# A nanobody against a DUF2059 domain-containing protein from Oryzomonas

Target sequence: MKNLLSLLLLSAALLASAVPSHADDTKNDRIAATRAYLKAVPPENMAKDLTTEILKTVPPEQQAMAAETLKKALDPKFLESVTLTAMPKHFTTDEIKALTKFYTSAEGSSIMKKFGAYMADIMPAVQSRIMSTLAP

Starting nanobody, numbered sequentially along the chain: QVQLVESGGGLVQAGGSLRLSCVVSGSDISFAIMGWYRQAPGKQRELVAAIDADGNTRYVDSVKGRFTISKDNAKKTVYLQMNSLKPEDTADYFCNLLRLFSREPTVWGQGTQVTVSS

Structure prediction before any mutation:
């Protein structure tokens, strides 16, 4: 089963290049930057885009049931809550601002919409390699 | 590699019952949507019943009240209890596994034949 959280973490990793280190940074500053991120990059847009992509692979007869499952799993309030906890815990204020800048750019927005398809190509290959390595 | 193996088909008189099983290997089913489809000769494959991760079920109208889909996550098995069978239920029955956060195609079993005689 693919993990929704790993899709969010991999999206953040696309901005890892050249983010400068910070001298000082408070938790309140990181929380404020995270709230600005969520306002600029609403989780409901990502949930909607991901749902559209997943449903393309679902047989028509099962699409209604799949859509209900996805609506529960990609609840925007849940995604917002997890982001508010995780971003200030792991990233600096300037790193969070860099994420906001990237994902509001044309390129970042486009990449976000395509990320599900990219991961669908990568994850089966990696999983297959891991399984063949673990089975001596 | 994910594999699905159906069993429990056979020849049965109208009014009788059969229980189909679909055993999944190579994947967990706890968060999957599972389905039973059937295909009669010369017809397109049609959904019969589906069950989601929470246990919610759906049925095609022609089988409501007669067929029950269920699953056992620990045994990685989905079932179709088929009661009050009719000759029109004669078909190959296939299960499928749908993993929503994968772009991989749904996985199908090889099928099991159900023949209902009058």
């Amino acid at each position: 089963m693919k993990n929704l959280l790993s899709l969010l973490l991999l999206s953040a990793a696309l901005l890892a290049s050249a983010v400068p280190s910070h001298a000082d940074d408070t938790k309140n500053d990181r929380i404020a930057a995270t709230r600005a991120y969520l306002k600029a990059v609403p989780p409901e847009n990502m949930a909607k885009d991901l749902t559209t992509e997943i449903l393309k692979t679902v047989p028509p007869e099962q699409q209604a049931m799949a859509a209900e499952t996805l609506k529960k799993a990609l609840d925007p309030k849940f995604l917002e809550s997890v982001t508010l906890t995780a971003m200030p815990k792991h990233f600096t204020t300037d790193e969070i601002k860099a994420l906001t800048k990237f994902y509001t750019s044309a390129e970042g927005s486009s990449i976000m919409k395509k990320f599900g398809a990219y991961m669908a190509d990568i994850m089966p290959a990696v999983q297959s390699r891991i399984m063949s390595t673990l089975a001596p | 590699q994910v594999q699905l193996v159906e069993s429990g088909g056979g020849l049965v008189q109208a009014g009788g019952s059969l229980r189909l099983s679909c055993v999944v290997s190579g994947s967990d089913i706890s968060f999957a949507i599972m389905g039973w489809y059937r295909q009669a000769p010369g017809k397109q494959r049609e959904l019969v019943a589906a069950i989601d991760a929470d246990g919610n079920t759906r049925y095609v109208d022609s089988v409501k009240g007669r067929f029950t889909i269920s699953k056992d996550n620990a045994k990685k098995t989905v079932y179709l209890q088929m009661n009050s069978l009719k000759p029109e239920d004669t078909a190959d029955y296939f299960c499928n596994l749908l993993r929503l956060f994968s772009r991989e195609p749904t996985v199908w079993g090889q099928g099991t034949q159900v023949t209902v005689s009058s």

Every structure and outcome here came from computation, not from an assay.

## The CDR loops and the target's helices

The mutant T57P with F101W scored below the parent sequence. The binder's Thr57, in CDR2, had only grazed target Met65, while its Phe101, in CDR3, lay against target Ile54, Leu70, Ala73 and Leu74. The mutant could not be placed reliably, so either a strained backbone or an oversized ring might have been responsible.

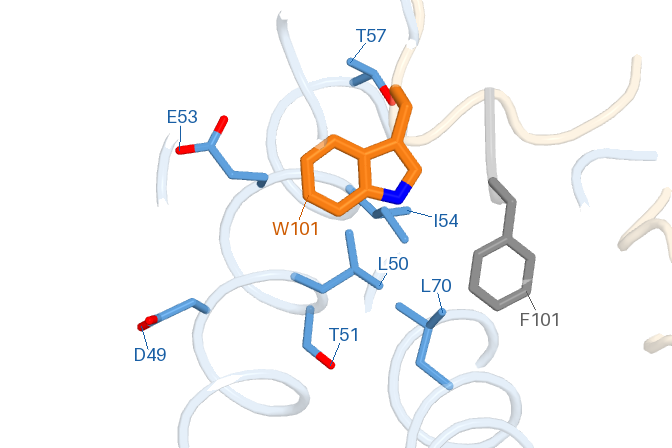
F101W overlaid on the parent's pose near target Ile54 and Leu70, with the old side chain gray, the new one orange and target residues blue. Throughout, dashed lines are the polar contacts of just the one model drawn; a bond that most other predictions lack is treated as absent in the text.

F31N with L100S underperformed in silico. Binder Phe31, in CDR1, had no consistent partner, but Leu100 in CDR3 had rested on target Ile54, Ala66, Thr69 and Leu70. A small polar serine would cover that largely hydrophobic patch poorly, although no dependable pose confirmed this.

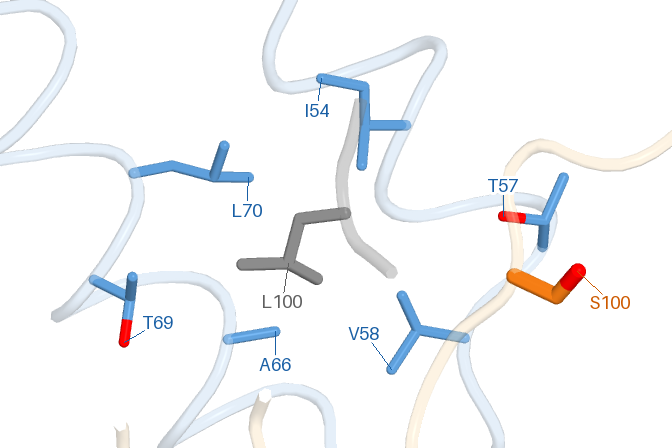
L100S overlaid on the parent's pose, with target Ile54, Ala66, Thr69 and Leu70.

Pairing I33W with F101W also scored below the parent sequence. The binder's Ile33, in CDR1, had sat against target Met65 and Ala66. Two tryptophans may have crowded the interface, but the mutant's position was uncertain, and F101W had not been tested alone.

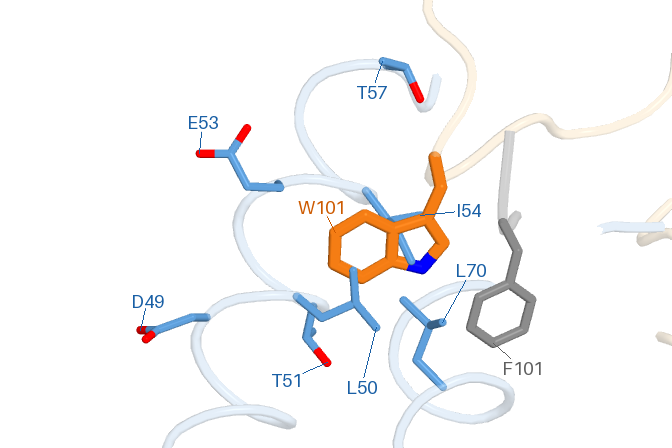
F101W overlaid on the parent's pose, among target Leu50, Ile54 and Leu70.

I33S with R103W underperformed the parent sequence. The binder's Arg103, in CDR3, had formed a salt bridge with target Glu53 and touched Ala117 and Ala120. Tryptophan could not supply that charge, and serine offered less nonpolar surface than isoleucine. Without a trustworthy pose, both explanations remained inferences.

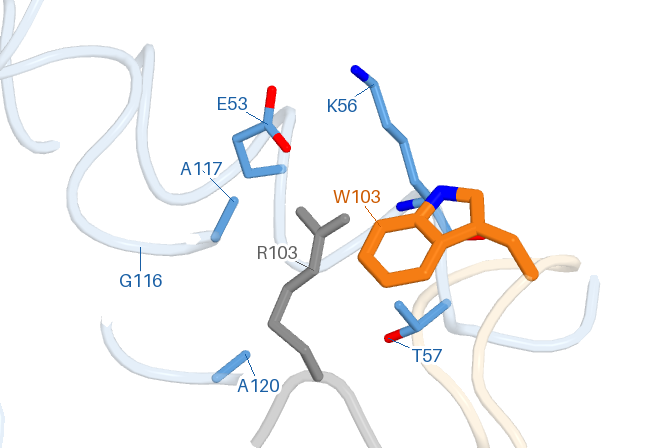
R103W overlaid on the parent's pose, near target Glu53, Ala117 and Ala120.

## CDR2 and the base of CDR3

The mutant N56M with T57M scored below the parent sequence. Both original CDR2 residues had skimmed target Met65, and Asn56 also brushed target Lys72. The mutant found no convincing placement, and such faint contacts did not explain why.

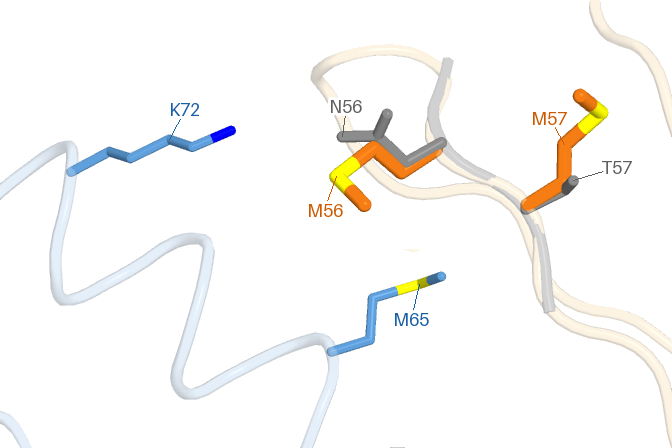
N56M and T57M overlaid on the parent's pose, beside target Met65 and Lys72.

R58K with L98A outperformed the parent sequence in silico and took its place. In CDR2, Arg58 had leaned on target Ala64 and Met65, whereas Lys58 hydrogen-bonded to the backbone of target Glu61. In CDR3, Leu98 had contacted target Val58, Pro59 and Gln62, while alanine just reached Val58.

Elsewhere, binder Tyr37 gained a hydrogen bond to Glu61, Ile33 met Gln62 as Leu47 left it, and Arg103 switched its salt bridge from target Glu53 to Asp121. The smaller side chains may have let the nanobody settle differently, though neither mutation could be credited alone.

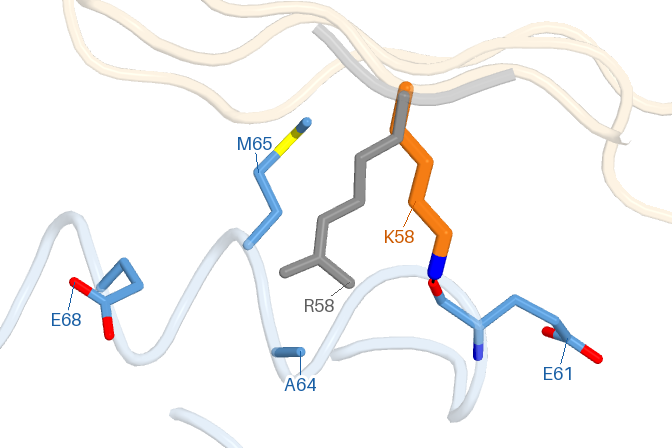
R58K with target Glu61, Ala64, Met65 and Glu68.

## Around target Met65 and the hydrophobic patch

D52K with F101K scored far below the new parent sequence. Binder Asp52, in CDR2, had touched target Met65, and Phe101 now lay among target Leu50, Leu70 and Leu74. Burying a charge among leucines would be costly, a plausible reason given that no reliable pose emerged.

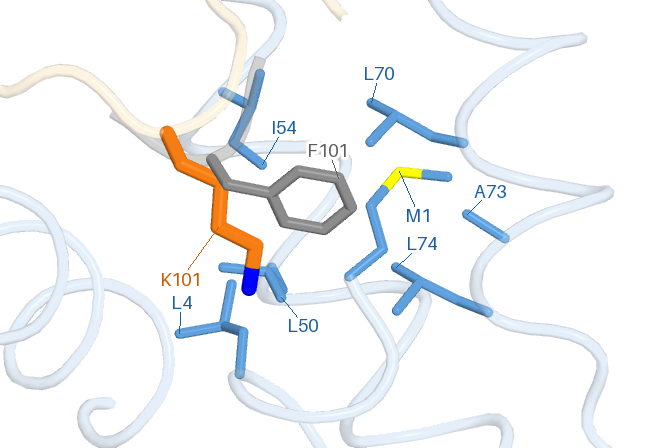
F101K overlaid on the parent's pose, near target Leu50, Leu70 and Leu74.

K58R with T106S underperformed in silico. Restoring arginine removed the lysine that had bonded to the target's Glu61 backbone, and serine took a methyl group from the CDR3 residue resting on target Pro59. Either subtle change could have mattered, as the mutant's contacts were unresolved.

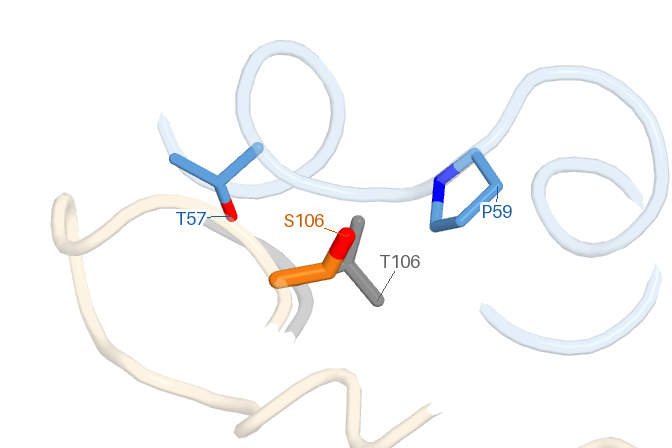
T106S beside target Thr57 and Pro59.

G35R with S102T fell far below the parent sequence. Binder Gly35, in CDR1, had lightly touched target Gln62, and Ser102 in CDR3 had skirted target Ile54, Thr57, Ala120 and Pro124. Arginine may have found no room where glycine had been, but no firm placement was available to check.

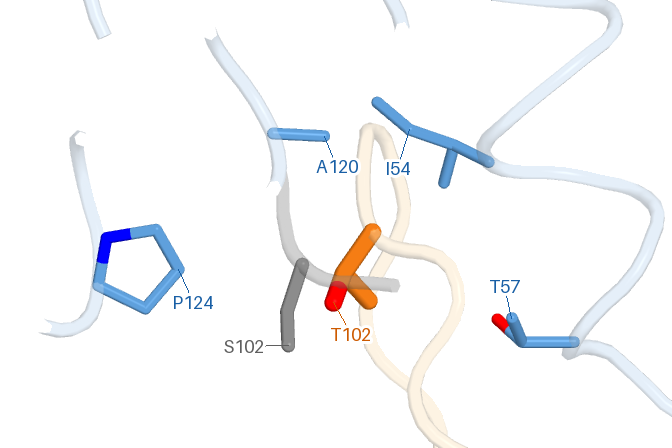
S102T overlaid on the parent's pose, with target Ile54, Thr57, Ala120 and Pro124.

D52F with L100Y underperformed by a wide margin, and its pose was uncertain. Aromatic rings replaced the binder's aspartate beside target Met65 and its leucine against target Ile54, Thr69 and Leu70. Together with the earlier serine mutant, this hinted that position 100 suited a medium-sized aliphatic side chain.

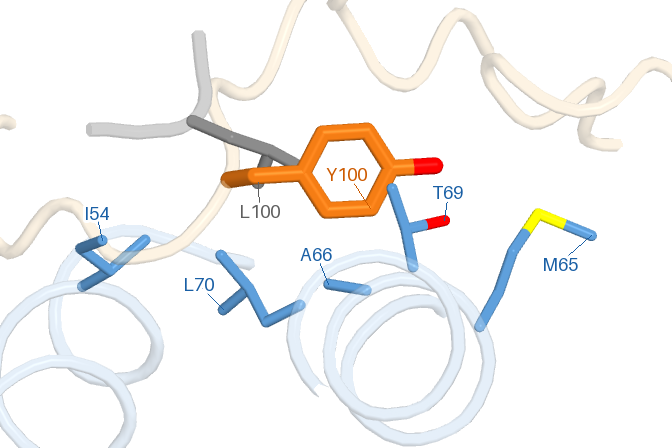
L100Y overlaid on the parent's pose, near target Ile54, Thr69 and Leu70.

G35I with N56L scored far below the parent sequence. The original binder residues had only brushed the target, Gly35 at Gln62 and Asn56 at Met65 and Lys72. Again an enlarged position 35 accompanied an unresolved complex, consistent with a shortage of space.

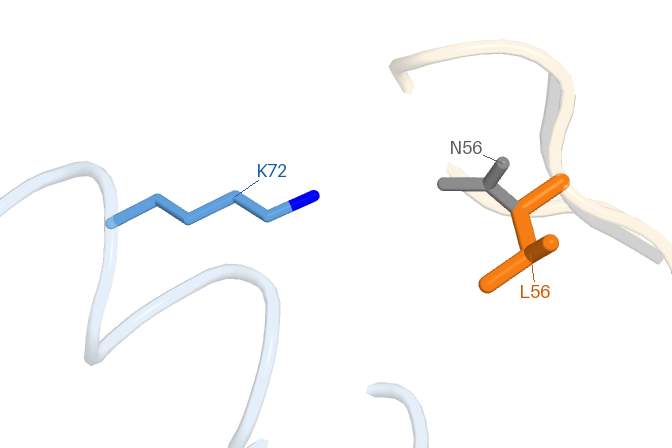
N56L overlaid on the parent's pose, beside target Lys72.

## The CDR3 tip and CDR2 edge

S102Y with E104K scored above the parent sequence and was carried forward. Where the binder's serine had made glancing contacts, Tyr102 lay against target Leu50, Glu53, Gly116 and Ala117. Lys104, like the glutamate before it, only grazed target Thr57.

Binder Phe31 also reached target Thr69 and Ala73, while Leu100 and Phe101 left target Leu70 and Arg103 lost its salt bridge. The broad tyrosine ring offered a likely explanation for the gain, but the charge reversal may have contributed.

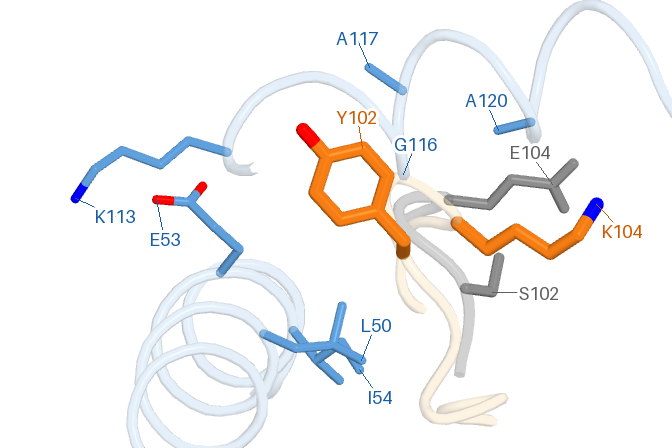
S102Y and E104K, with the old binder overlaid on the new pose, near target Leu50, Glu53, Gly116 and Ala117.

R103Y with P105V heavily underperformed the updated parent sequence. In CDR3, Arg103 had rested on target Ala117, and Pro105 had skimmed target Thr57. Losing proline's rigidity or arginine's charge could have unsettled the loop, though the mutant yielded no dependable pose.

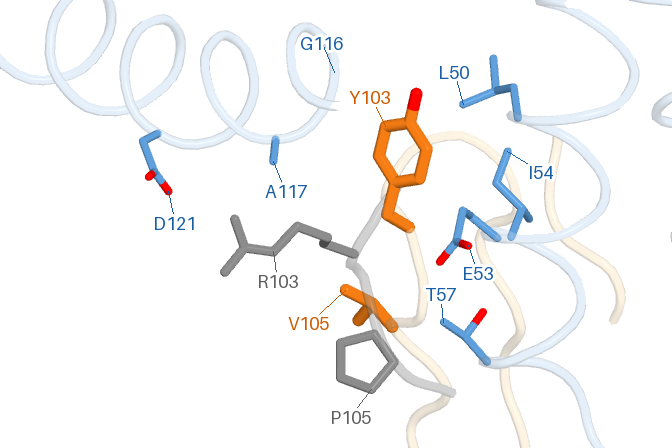
R103Y and P105V overlaid on the parent's pose, near target Glu53, Thr57 and Ala117.

G35Y with D52T scored far below the parent sequence and could not be positioned with confidence. The mutations altered the binder's light contact with target Gln62 and its packing on Met65. Every replacement of Gly35 or Asp52 had now lost heavily, although always alongside another mutation.

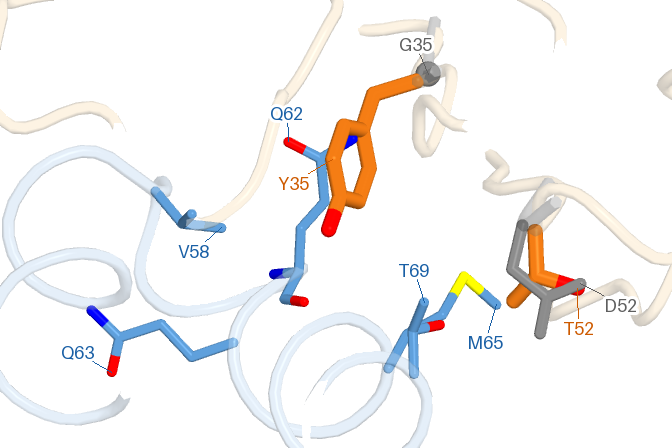
D52T and G35Y overlaid on the parent's pose, near target Gln62 and Met65.

N56R with R103K outperformed the parent sequence in silico and replaced it. Binder Asn56 had grazed target Met65, whereas Arg56 sat near target Lys72, a normally unfavorable pairing of like charges. Lys103 gave up arginine's contact with target Ala117 and just touched Thr57.

Those contacts did not explain the gain. It may have come from rearrangement nearby, as binder Leu100 regained target Leu70 and Phe101 met target Gly116 and Ala117.

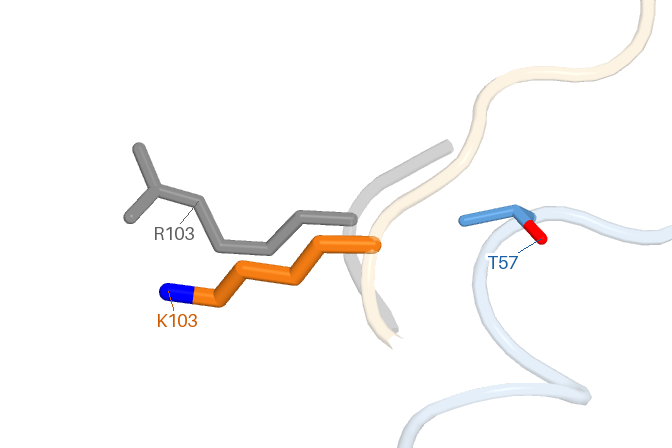
R103K beside target Thr57, with the old binder overlaid on the new pose.

T57R with Y102K scored far below that parent sequence. Binder Thr57 had scarcely met target Met65, but Tyr102 had spread across target Leu50, Glu53, Lys113 and Lys114. Trading the ring for a positive charge beside two lysines was a plausible cause, though no credible pose supported it.

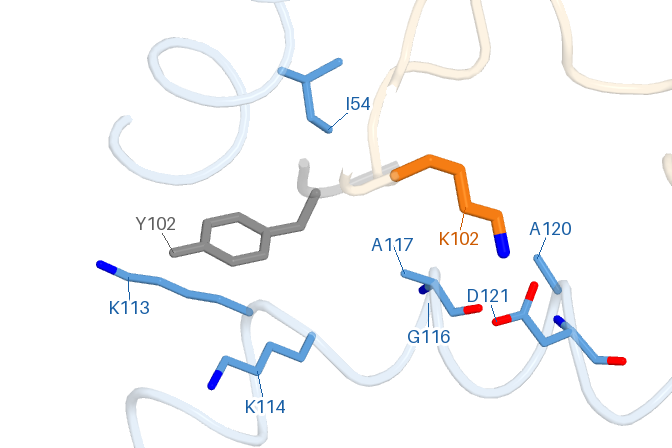
Y102K overlaid on the parent's pose, near target Lys113 and Lys114.

## What this target wants from a binder

The best design carried N56R, R58K, L98A, S102Y, R103K and E104K. It scored far above the starting nanobody, with a predicted interface of moderate confidence.

Final sequence: QVQLVESGGGLVQAGGSLRLSCVVSGSDISFAIMGWYRQAPGKQRELVAAIDADGRTKYVDSVKGRFTISKDNAKKTVYLQMNSLKPEDTADYFCNLARLFYKKPTVWGQGTQVTVSS

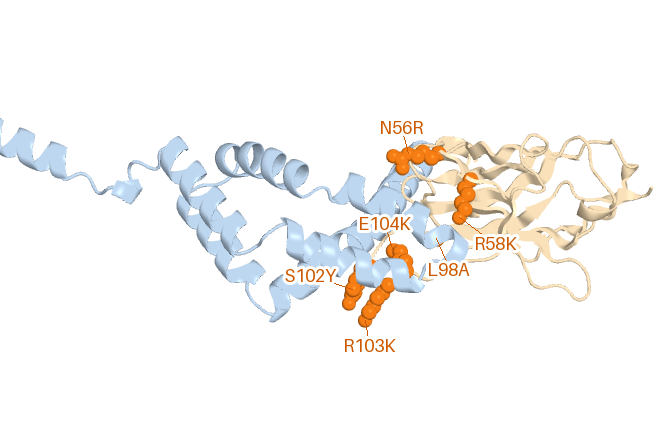
The final complex, with the target pale blue, the binder pale orange and the side chains changed from the start as orange spheres.

The predictions favored a hydrophobic center: binder Leu100 on target Ile54, Ala66, Thr69 and Leu70, flanked by binder Phe31 and Ile33. They also favored aromatic rings at the CDR3 tip, with Phe101 on target Gly116, Ala117 and Ala120, and Tyr102 reaching from target Leu50 to Lys114.

Polar contacts surrounded that center. Binder Tyr37 hydrogen-bonded to target Glu61 and Gln62, Asn96 to Gln62, and Lys58 and Thr106 to the target backbone. Binder Asp54 paired with target Lys72, and binder Lys104 with target Asp121.

The predictions favored keeping the binder's Gly35 and Asp52, and a small residue at 98 together with Lys58. They disfavored mutants carrying serine or tyrosine at 100, tryptophan or lysine at 101, lysine at 102, or an aromatic ring at 103. Because mutations always came in pairs, each single-position preference remained an inference.